The target is the large ribosomal subunit protein uL29 from the Parcubacteria group of bacteria. The site is a largely helical surface, together with loop residues near the N terminus, where hydrophobic side chains lie beside charged ones. The binder is a nanobody, numbered sequentially along its chain rather than by an antibody convention. All structures and binding effects described here are predicted by computation, not measured in a laboratory.

Target sequence: MLQFKELENRSVNDLQQVLKDSRQKLQELRFKVASKQLKNIREIRSVRLTIAHILTILQRRRAAAPDQGTSPADATTKHQSL

Starting nanobody: QVQLVESGGGSVQAGGSLRLSCAASGNTSSLKIMGWFRQGPGKEREGVASIDLRKGITYYTDSVKGRFTISQDNAKNTIYLQMNSLKPEDTAMYFCAGALGAYKSALYSIFLDYWGRGTQVTVSS

The starting nanobody meets the target through its CDR3 loop. Its Tyr103, Lys104, Ser105 and Phe111 lie along the target's helix from Gln17 to Glu28, its Tyr108 and Ile110 reach the target's N-terminal region, and its Asp113 pairs with the target's Lys25. Each mutant is built from, and compared with, the best design so far, called the template. Mutations are always in the nanobody.

We begin by changing tyrosine 103 to asparagine. The tyrosine rests against the target's Asp21, Gln24 and Lys25 and forms a hydrogen bond with Glu28. The mutation is predicted to destabilize the complex. Asparagine reaches only Asp21, and its neighbours suffer too: the binder's Lys104 loses its backbone hydrogen bond to Asp21, and Ser105 no longer sits against the target's Val18. The long aromatic side chain probably both covers the helix and steadies this stretch of the loop.

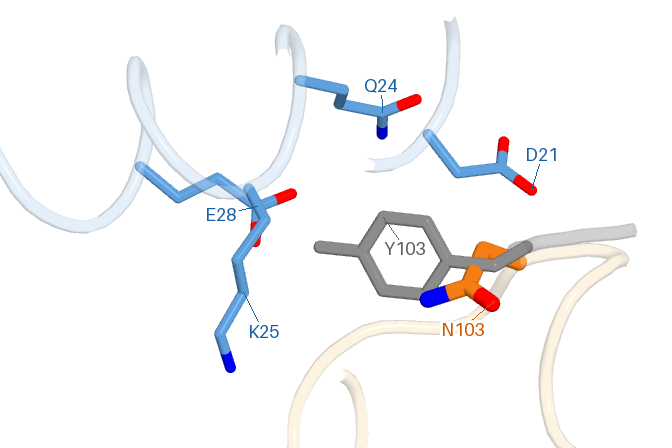
Tyrosine 103 to asparagine, with the old side chain in gray, the new one in orange and the target's Asp21, Gln24, Lys25 and Glu28 in blue. Only one of the repeated predictions is pictured each time, with dashes for its possible hydrogen bonds; some don't hold up in repeat predictions, and the text doesn't count them.

The next mutation is tyrosine 108 to glutamine. This ring touches the target's Leu2, Arg10 and Val18, and the residue also hydrogen bonds to Arg10. A large destabilization is predicted. The mutant cannot be placed reliably on the target, so its contacts are unknown. A likely explanation is that a flexible amide cannot replace a broad ring lying against hydrophobic side chains.

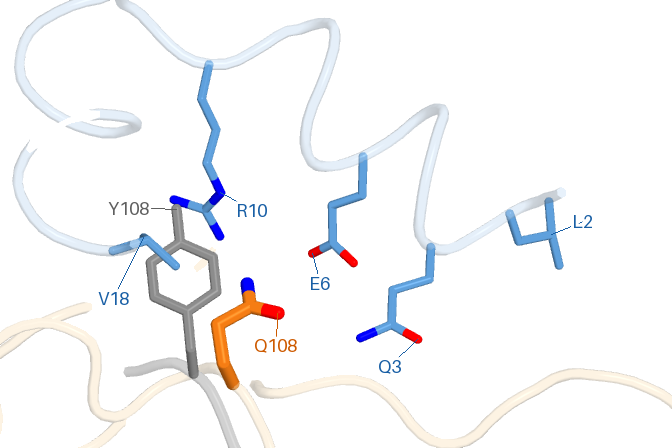
Tyrosine 108 to glutamine, with the target's Leu2, Gln3, Glu6, Arg10 and Val18.

Now consider phenylalanine 111 to glycine. In the template, the phenyl ring nestles among Val18, Asp21, Ser22 and Lys25, on successive turns of the target's helix. This change is predicted to destabilize the complex severely, and again no dependable binding arrangement emerges. Glycine presumably leaves that surface uncovered while also making the loop more flexible.

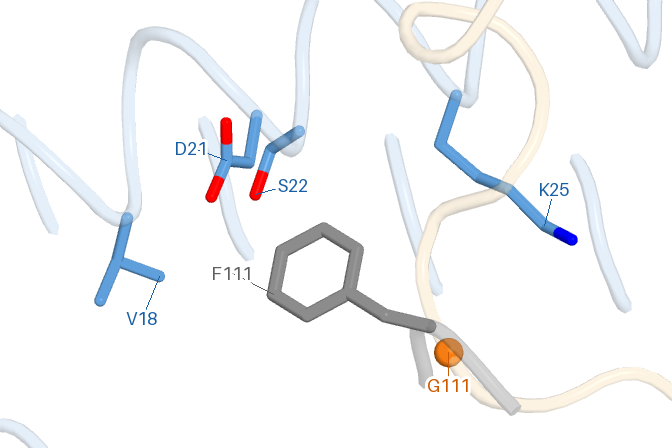
Phenylalanine 111 to glycine, overlaid on the template's pose, with the target's Val18, Asp21, Ser22 and Lys25.

A double mutant combines phenylalanine 111 to isoleucine with aspartate 113 to serine. The phenylalanine covers the patch just described, while the aspartate forms a salt bridge with the target's Lys25 but lies near the similarly charged Glu43. Predicted stability is essentially unchanged, and the template is kept. Ile111 touches only Asp21, and Ser113 hydrogen bonds to the target's Glu43 and, through its backbone, Lys39. The loop's other contacts shift: Ser109 and the Ile110 backbone gain hydrogen bonds to the target's Gln3 and Lys25, while Ile110 leaves Met1 and Leu2. New polar contacts and less repulsion may offset the lost packing, but the effects of the two mutations cannot be separated.

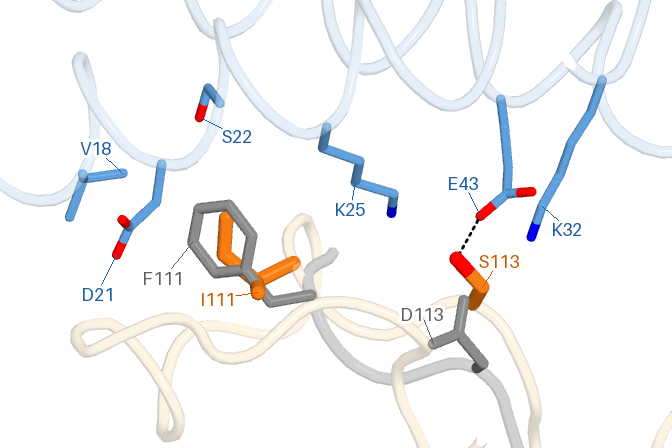
Phenylalanine 111 to isoleucine and aspartate 113 to serine, with target residues including Asp21, Lys25 and Glu43.

Next comes serine 105 to aspartate. The serine fits against the target's Val18 and Asp21, hydrogen bonding to the backbone of Gln17 and Val18 and holding Asp21 through both its side chain and its backbone. The complex is predicted to be destabilized. Asp105 only grazes Asp21, and those hydrogen bonds disappear. The space probably suits a small side chain, and a negative charge beside the target's Asp21 is likely an added penalty.

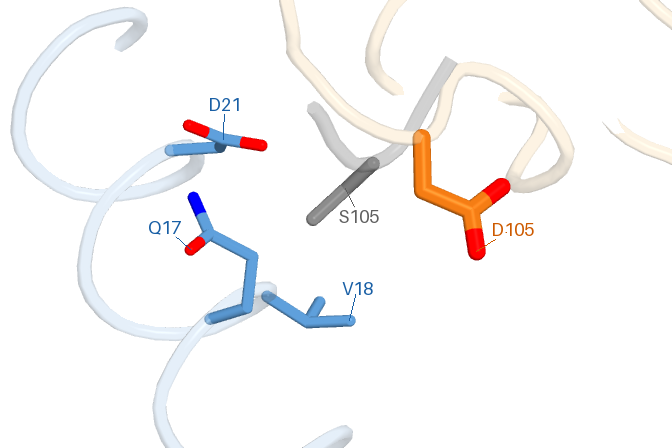
Serine 105 to aspartate, with the target's Gln17, Val18 and Asp21.

In CDR2, aspartate 52 to asparagine alters a residue that has no lasting contact with the target. The mutation is predicted to stabilize the complex, and this mutant becomes the template. Asn52 makes no lasting contact either, so the interface does not explain the gain. Removing a negative charge could affect loop conformation or longer-range electrostatics, but that is conjecture.

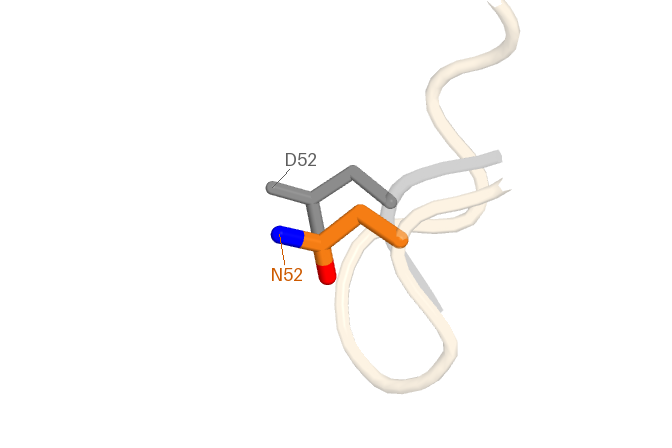
Aspartate 52 to asparagine, with no target residue near enough to be drawn.

Back in CDR3, glycine 101 to glutamine adds a side chain where there is no consistent contact with the target. Stabilization is predicted, so Gln101 joins Asn52 in the template. The glutamine just brushes the target's Glu28, which seems too little to account for the result. Replacing glycine may also restrict the loop to shapes that suit binding.

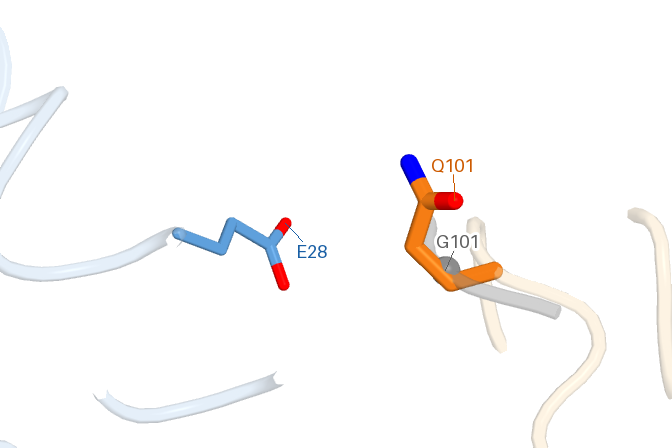
Glycine 101 to glutamine, with the target's Glu28.

The following mutant changes lysine 104 to arginine. The lysine leans on the target's Gln17, and its backbone hydrogen bonds to Asp21. The prediction shows no appreciable change in stability, and lysine stays. Arginine makes the same contacts, while the binder's Gln101 settles closer against the target's Glu28. Either long, positive side chain appears to serve, as is reasonable when the hydrogen bond comes from the backbone.

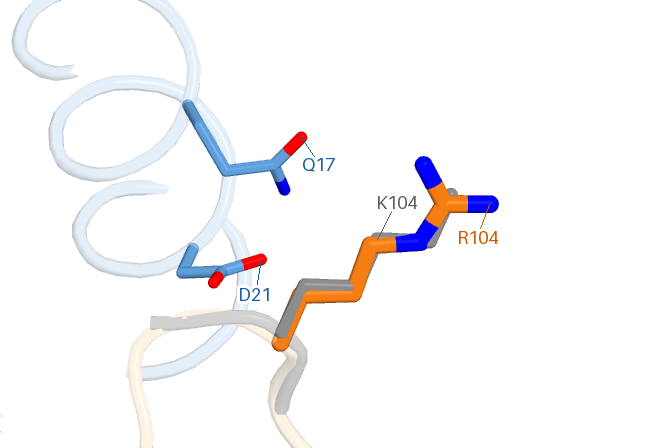
Lysine 104 to arginine, with the target's Gln17 and Asp21.

Take next tyrosine 103 to valine. In the current template, the tyrosine spans the target's Asp21, Gln24 and Lys25, with hydrogen bonds to Glu28 and the Lys25 backbone. Valine is predicted to destabilize the complex. Like asparagine, it retains only the contact with Asp21. Since a polar and a hydrophobic replacement fare alike, the shared problem is probably their short reach.

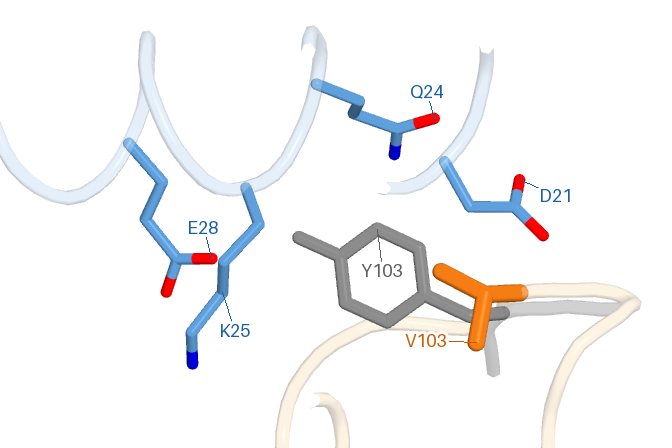
Tyrosine 103 to valine, with the target's Asp21, Gln24, Lys25 and Glu28.

Another mutant pairs isoleucine 33 to leucine, in CDR1, with leucine 100 to glutamate, in CDR3. Neither original residue touches the target consistently. Together the mutations are predicted to stabilize the complex, and both enter the template. Leu33 still has no regular contact, but Glu100 forms a salt bridge with the target's Lys32. That pairing is a plausible source of the gain, even though the binder's Glu100 and Asp113 now both lie near the target's negative Glu28. Neither mutation is tested alone, however, so the credit belongs to the pair.

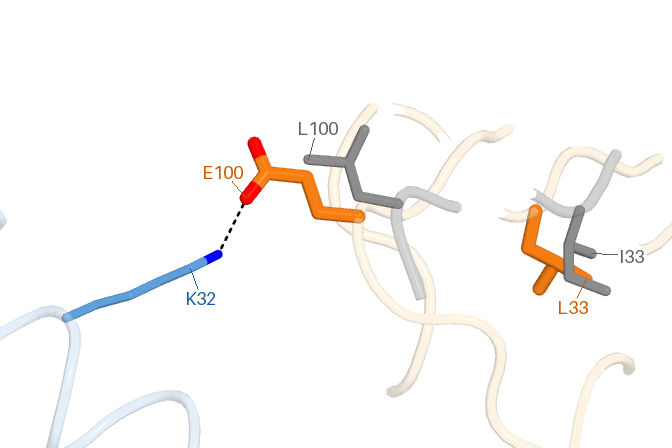
Leucine 100 to glutamate and isoleucine 33 to leucine, with the target's Lys32.

We turn to serine 105 to asparagine. Here the serine lies against the target's Val18 and Asp21 and hydrogen bonds to the latter through side chain and backbone. The predicted effect is to destabilize the complex. Yet asparagine keeps these interactions and adds packing against the target's Gln17 and a hydrogen bond to its backbone, so the contacts do not explain the loss. Taken with the aspartate mutant, the result suggests that a larger side chain fits poorly here even without a charge.

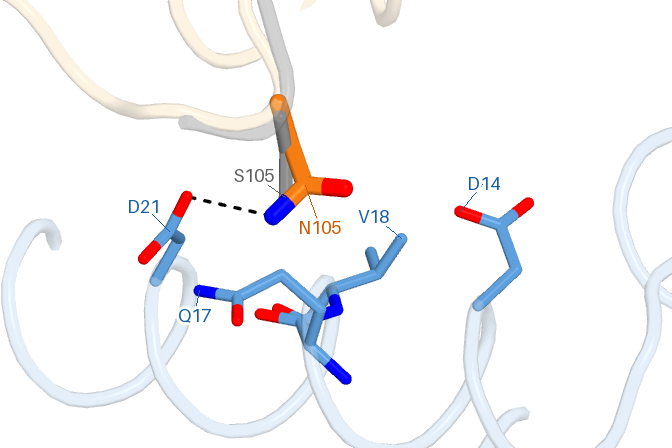
Serine 105 to asparagine, with the target's Asp14, Gln17, Val18 and Asp21.

Isoleucine 110 to arginine and phenylalanine 111 to leucine are then made together. The isoleucine contacts the target's Met1, Leu2 and Thr50, and the phenylalanine contacts Val18, Asp21, Ser22 and Lys25. The pair is predicted to destabilize the complex strongly. Arg110 trades the isoleucine's partners for contact with the target's Gln3 and hydrogen bonds to Ser46 and, by its backbone, Lys25. Leu111 keeps only Asp21 and Lys25, and the binder's Tyr108 moves from the target's Leu2 to Leu7. Lost hydrophobic packing is the likely cause, although this mutant cannot show how much each mutation contributes.

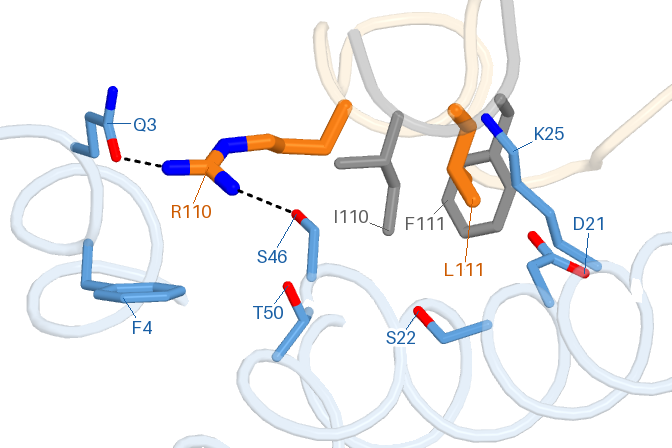
Isoleucine 110 to arginine and phenylalanine 111 to leucine, with target residues including Gln3, Asp21, Lys25, Ser46 and Thr50.

The next combination is glutamate 100 to arginine with tyrosine 108 to histidine. The glutamate pairs with the target's Lys32 close to Glu28, while the tyrosine touches Leu2 and Val18 and hydrogen bonds to Arg10. The complex is predicted to be greatly destabilized. Arg100 places a positive charge beside Lys32, and His108 rests on Arg10 and Val18 without the hydrogen bond or the Leu2 contact. The salt bridge from the binder's Asp113 to the target's Lys25 also disappears. Charge repulsion and the smaller ring may both contribute.

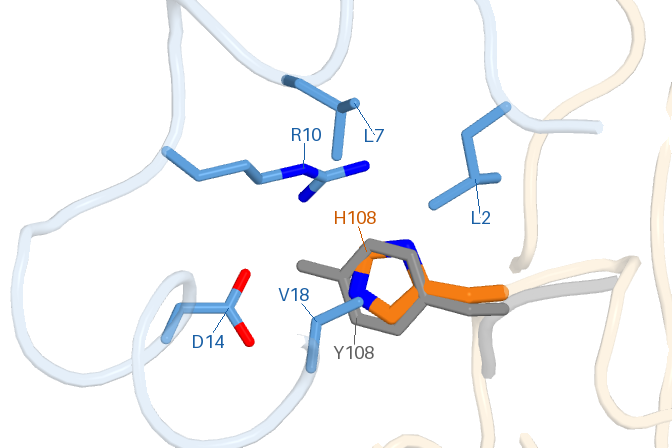
Tyrosine 108 to histidine, with the target's Leu2, Leu7, Arg10, Asp14 and Val18.

Consider now tyrosine 103 to arginine. The tyrosine still covers the target's Asp21, Gln24 and Lys25, with hydrogen bonds to Glu28 and the backbone of Gln24 and Lys25. This mutation is predicted to destabilize the complex. Arginine touches Asp21 and Lys25 and gains a salt bridge with Glu28, but gives up Gln24 and the bonds to the target's backbone. The binder's Lys104 also loses its hydrogen bond to Asp21, and Ile110 its contact with Met1. Reach and complementary charge thus seem insufficient without the tyrosine's flat ring and hydroxyl.

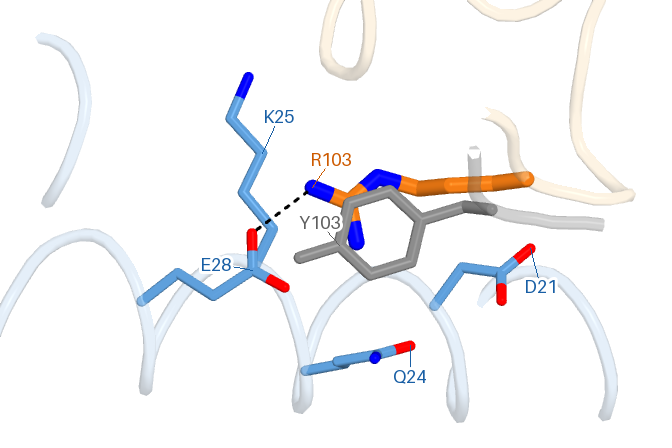
Tyrosine 103 to arginine, with the target's Asp21, Gln24, Lys25 and Glu28.

Phenylalanine 111 to leucine is also made on its own, replacing the ring that lies on the target's Val18, Asp21, Ser22 and Lys25. Strong destabilization is predicted. Leucine loses Val18 and Ser22, the binder's Tyr108 again shifts from the target's Leu2 to Leu7, and Tyr103 loses its hydrogen bond to the Lys25 backbone. This mutation could therefore account for the earlier loss alongside Arg110, leaving that arginine's own effect uncertain. The ring's shape probably matters beyond its hydrophobicity, although isoleucine is tolerated here when accompanied by Ser113.

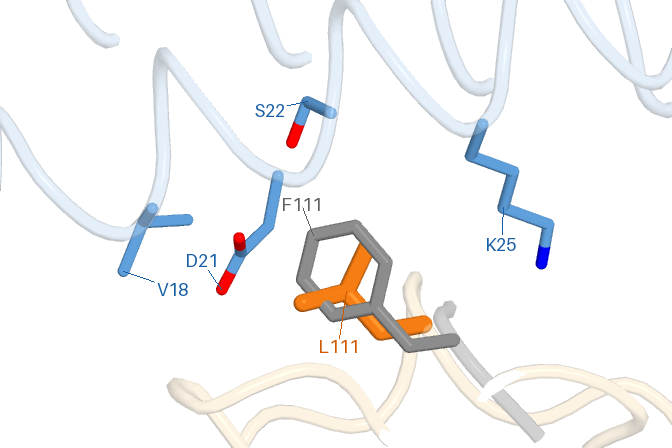
Phenylalanine 111 to leucine, with the target's Val18, Asp21, Ser22 and Lys25.

A further mutant joins tyrosine 108 to glutamine with isoleucine 110 to aspartate. The tyrosine engages the target's Leu2, Val18 and Arg10, and the isoleucine engages Met1, Leu2 and Thr50. These mutations are predicted to destabilize the complex severely, leaving no trustworthy arrangement from which to read contacts. Polar side chains probably suit this largely hydrophobic patch poorly. Because Gln108 alone is very damaging in an earlier template, the cost of Asp110 remains unknown.

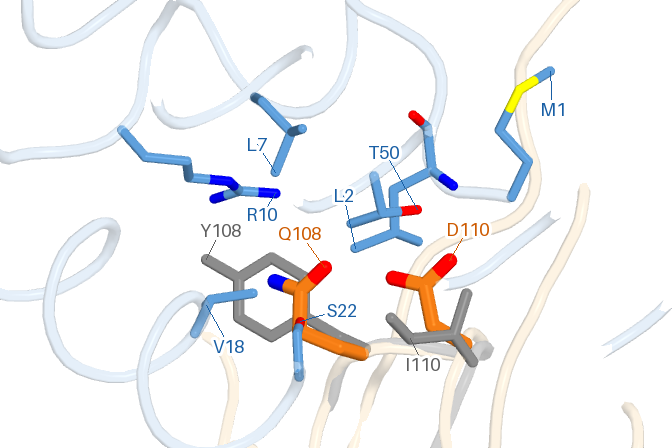
Isoleucine 110 to aspartate and tyrosine 108 to glutamine, overlaid on the template's pose, with target residues including Met1, Leu2, Arg10, Val18 and Thr50.

The best design overall carries isoleucine 33 to leucine, aspartate 52 to asparagine, leucine 100 to glutamate and glycine 101 to glutamine. Together they are predicted to stabilize the complex greatly relative to the starting nanobody, and the interface is modelled with confidence.

Final nanobody: QVQLVESGGGSVQAGGSLRLSCAASGNTSSLKLMGWFRQGPGKEREGVASINLRKGITYYTDSVKGRFTISQDNAKNTIYLQMNSLKPEDTAMYFCAGAEQAYKSALYSIFLDYWGRGTQVTVSS

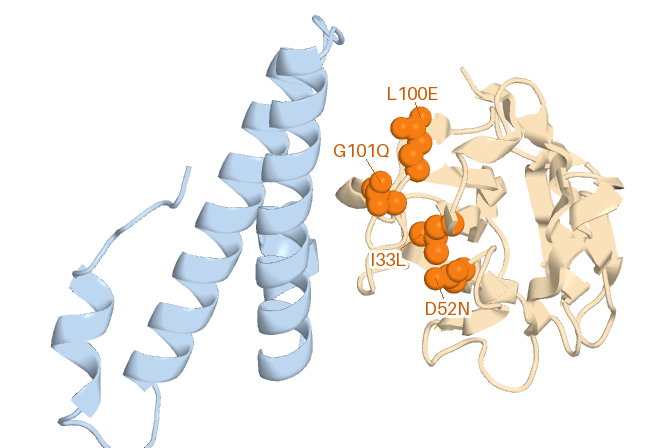
The whole final complex, with the target in pale blue, the binder in pale orange and the side chains that differ from the start as orange spheres.

For this target, the predictions favor a CDR3 whose interface is carried by Tyr103, Ser105, Tyr108 and Phe111. Position 103 calls for a tyrosine that lies along the target's helix and reaches Glu28, and position 105 for a small hydrogen-bonding side chain beside the target's Asp21. Position 108 is best served by a tyrosine that covers the target's Leu2 and Val18 while bonding to Arg10, and position 111 by a phenyl ring spanning Val18 to Lys25. Isoleucine at 110 suits the target's Met1, Leu2 and Thr50, though it is never changed alone, and position 104 accepts lysine or arginine.

The predicted gains come from around that core: asparagine at 52, glutamine at 101, and a glutamate at 100 facing the target's Lys32, introduced together with leucine at 33. The predictions argue against replacing the aromatic residues, against enlarging Ser105 and, less certainly, against a positive charge at 100. An added hydrogen bond or salt bridge should not be expected to stabilize the complex if it comes at the expense of a close fit.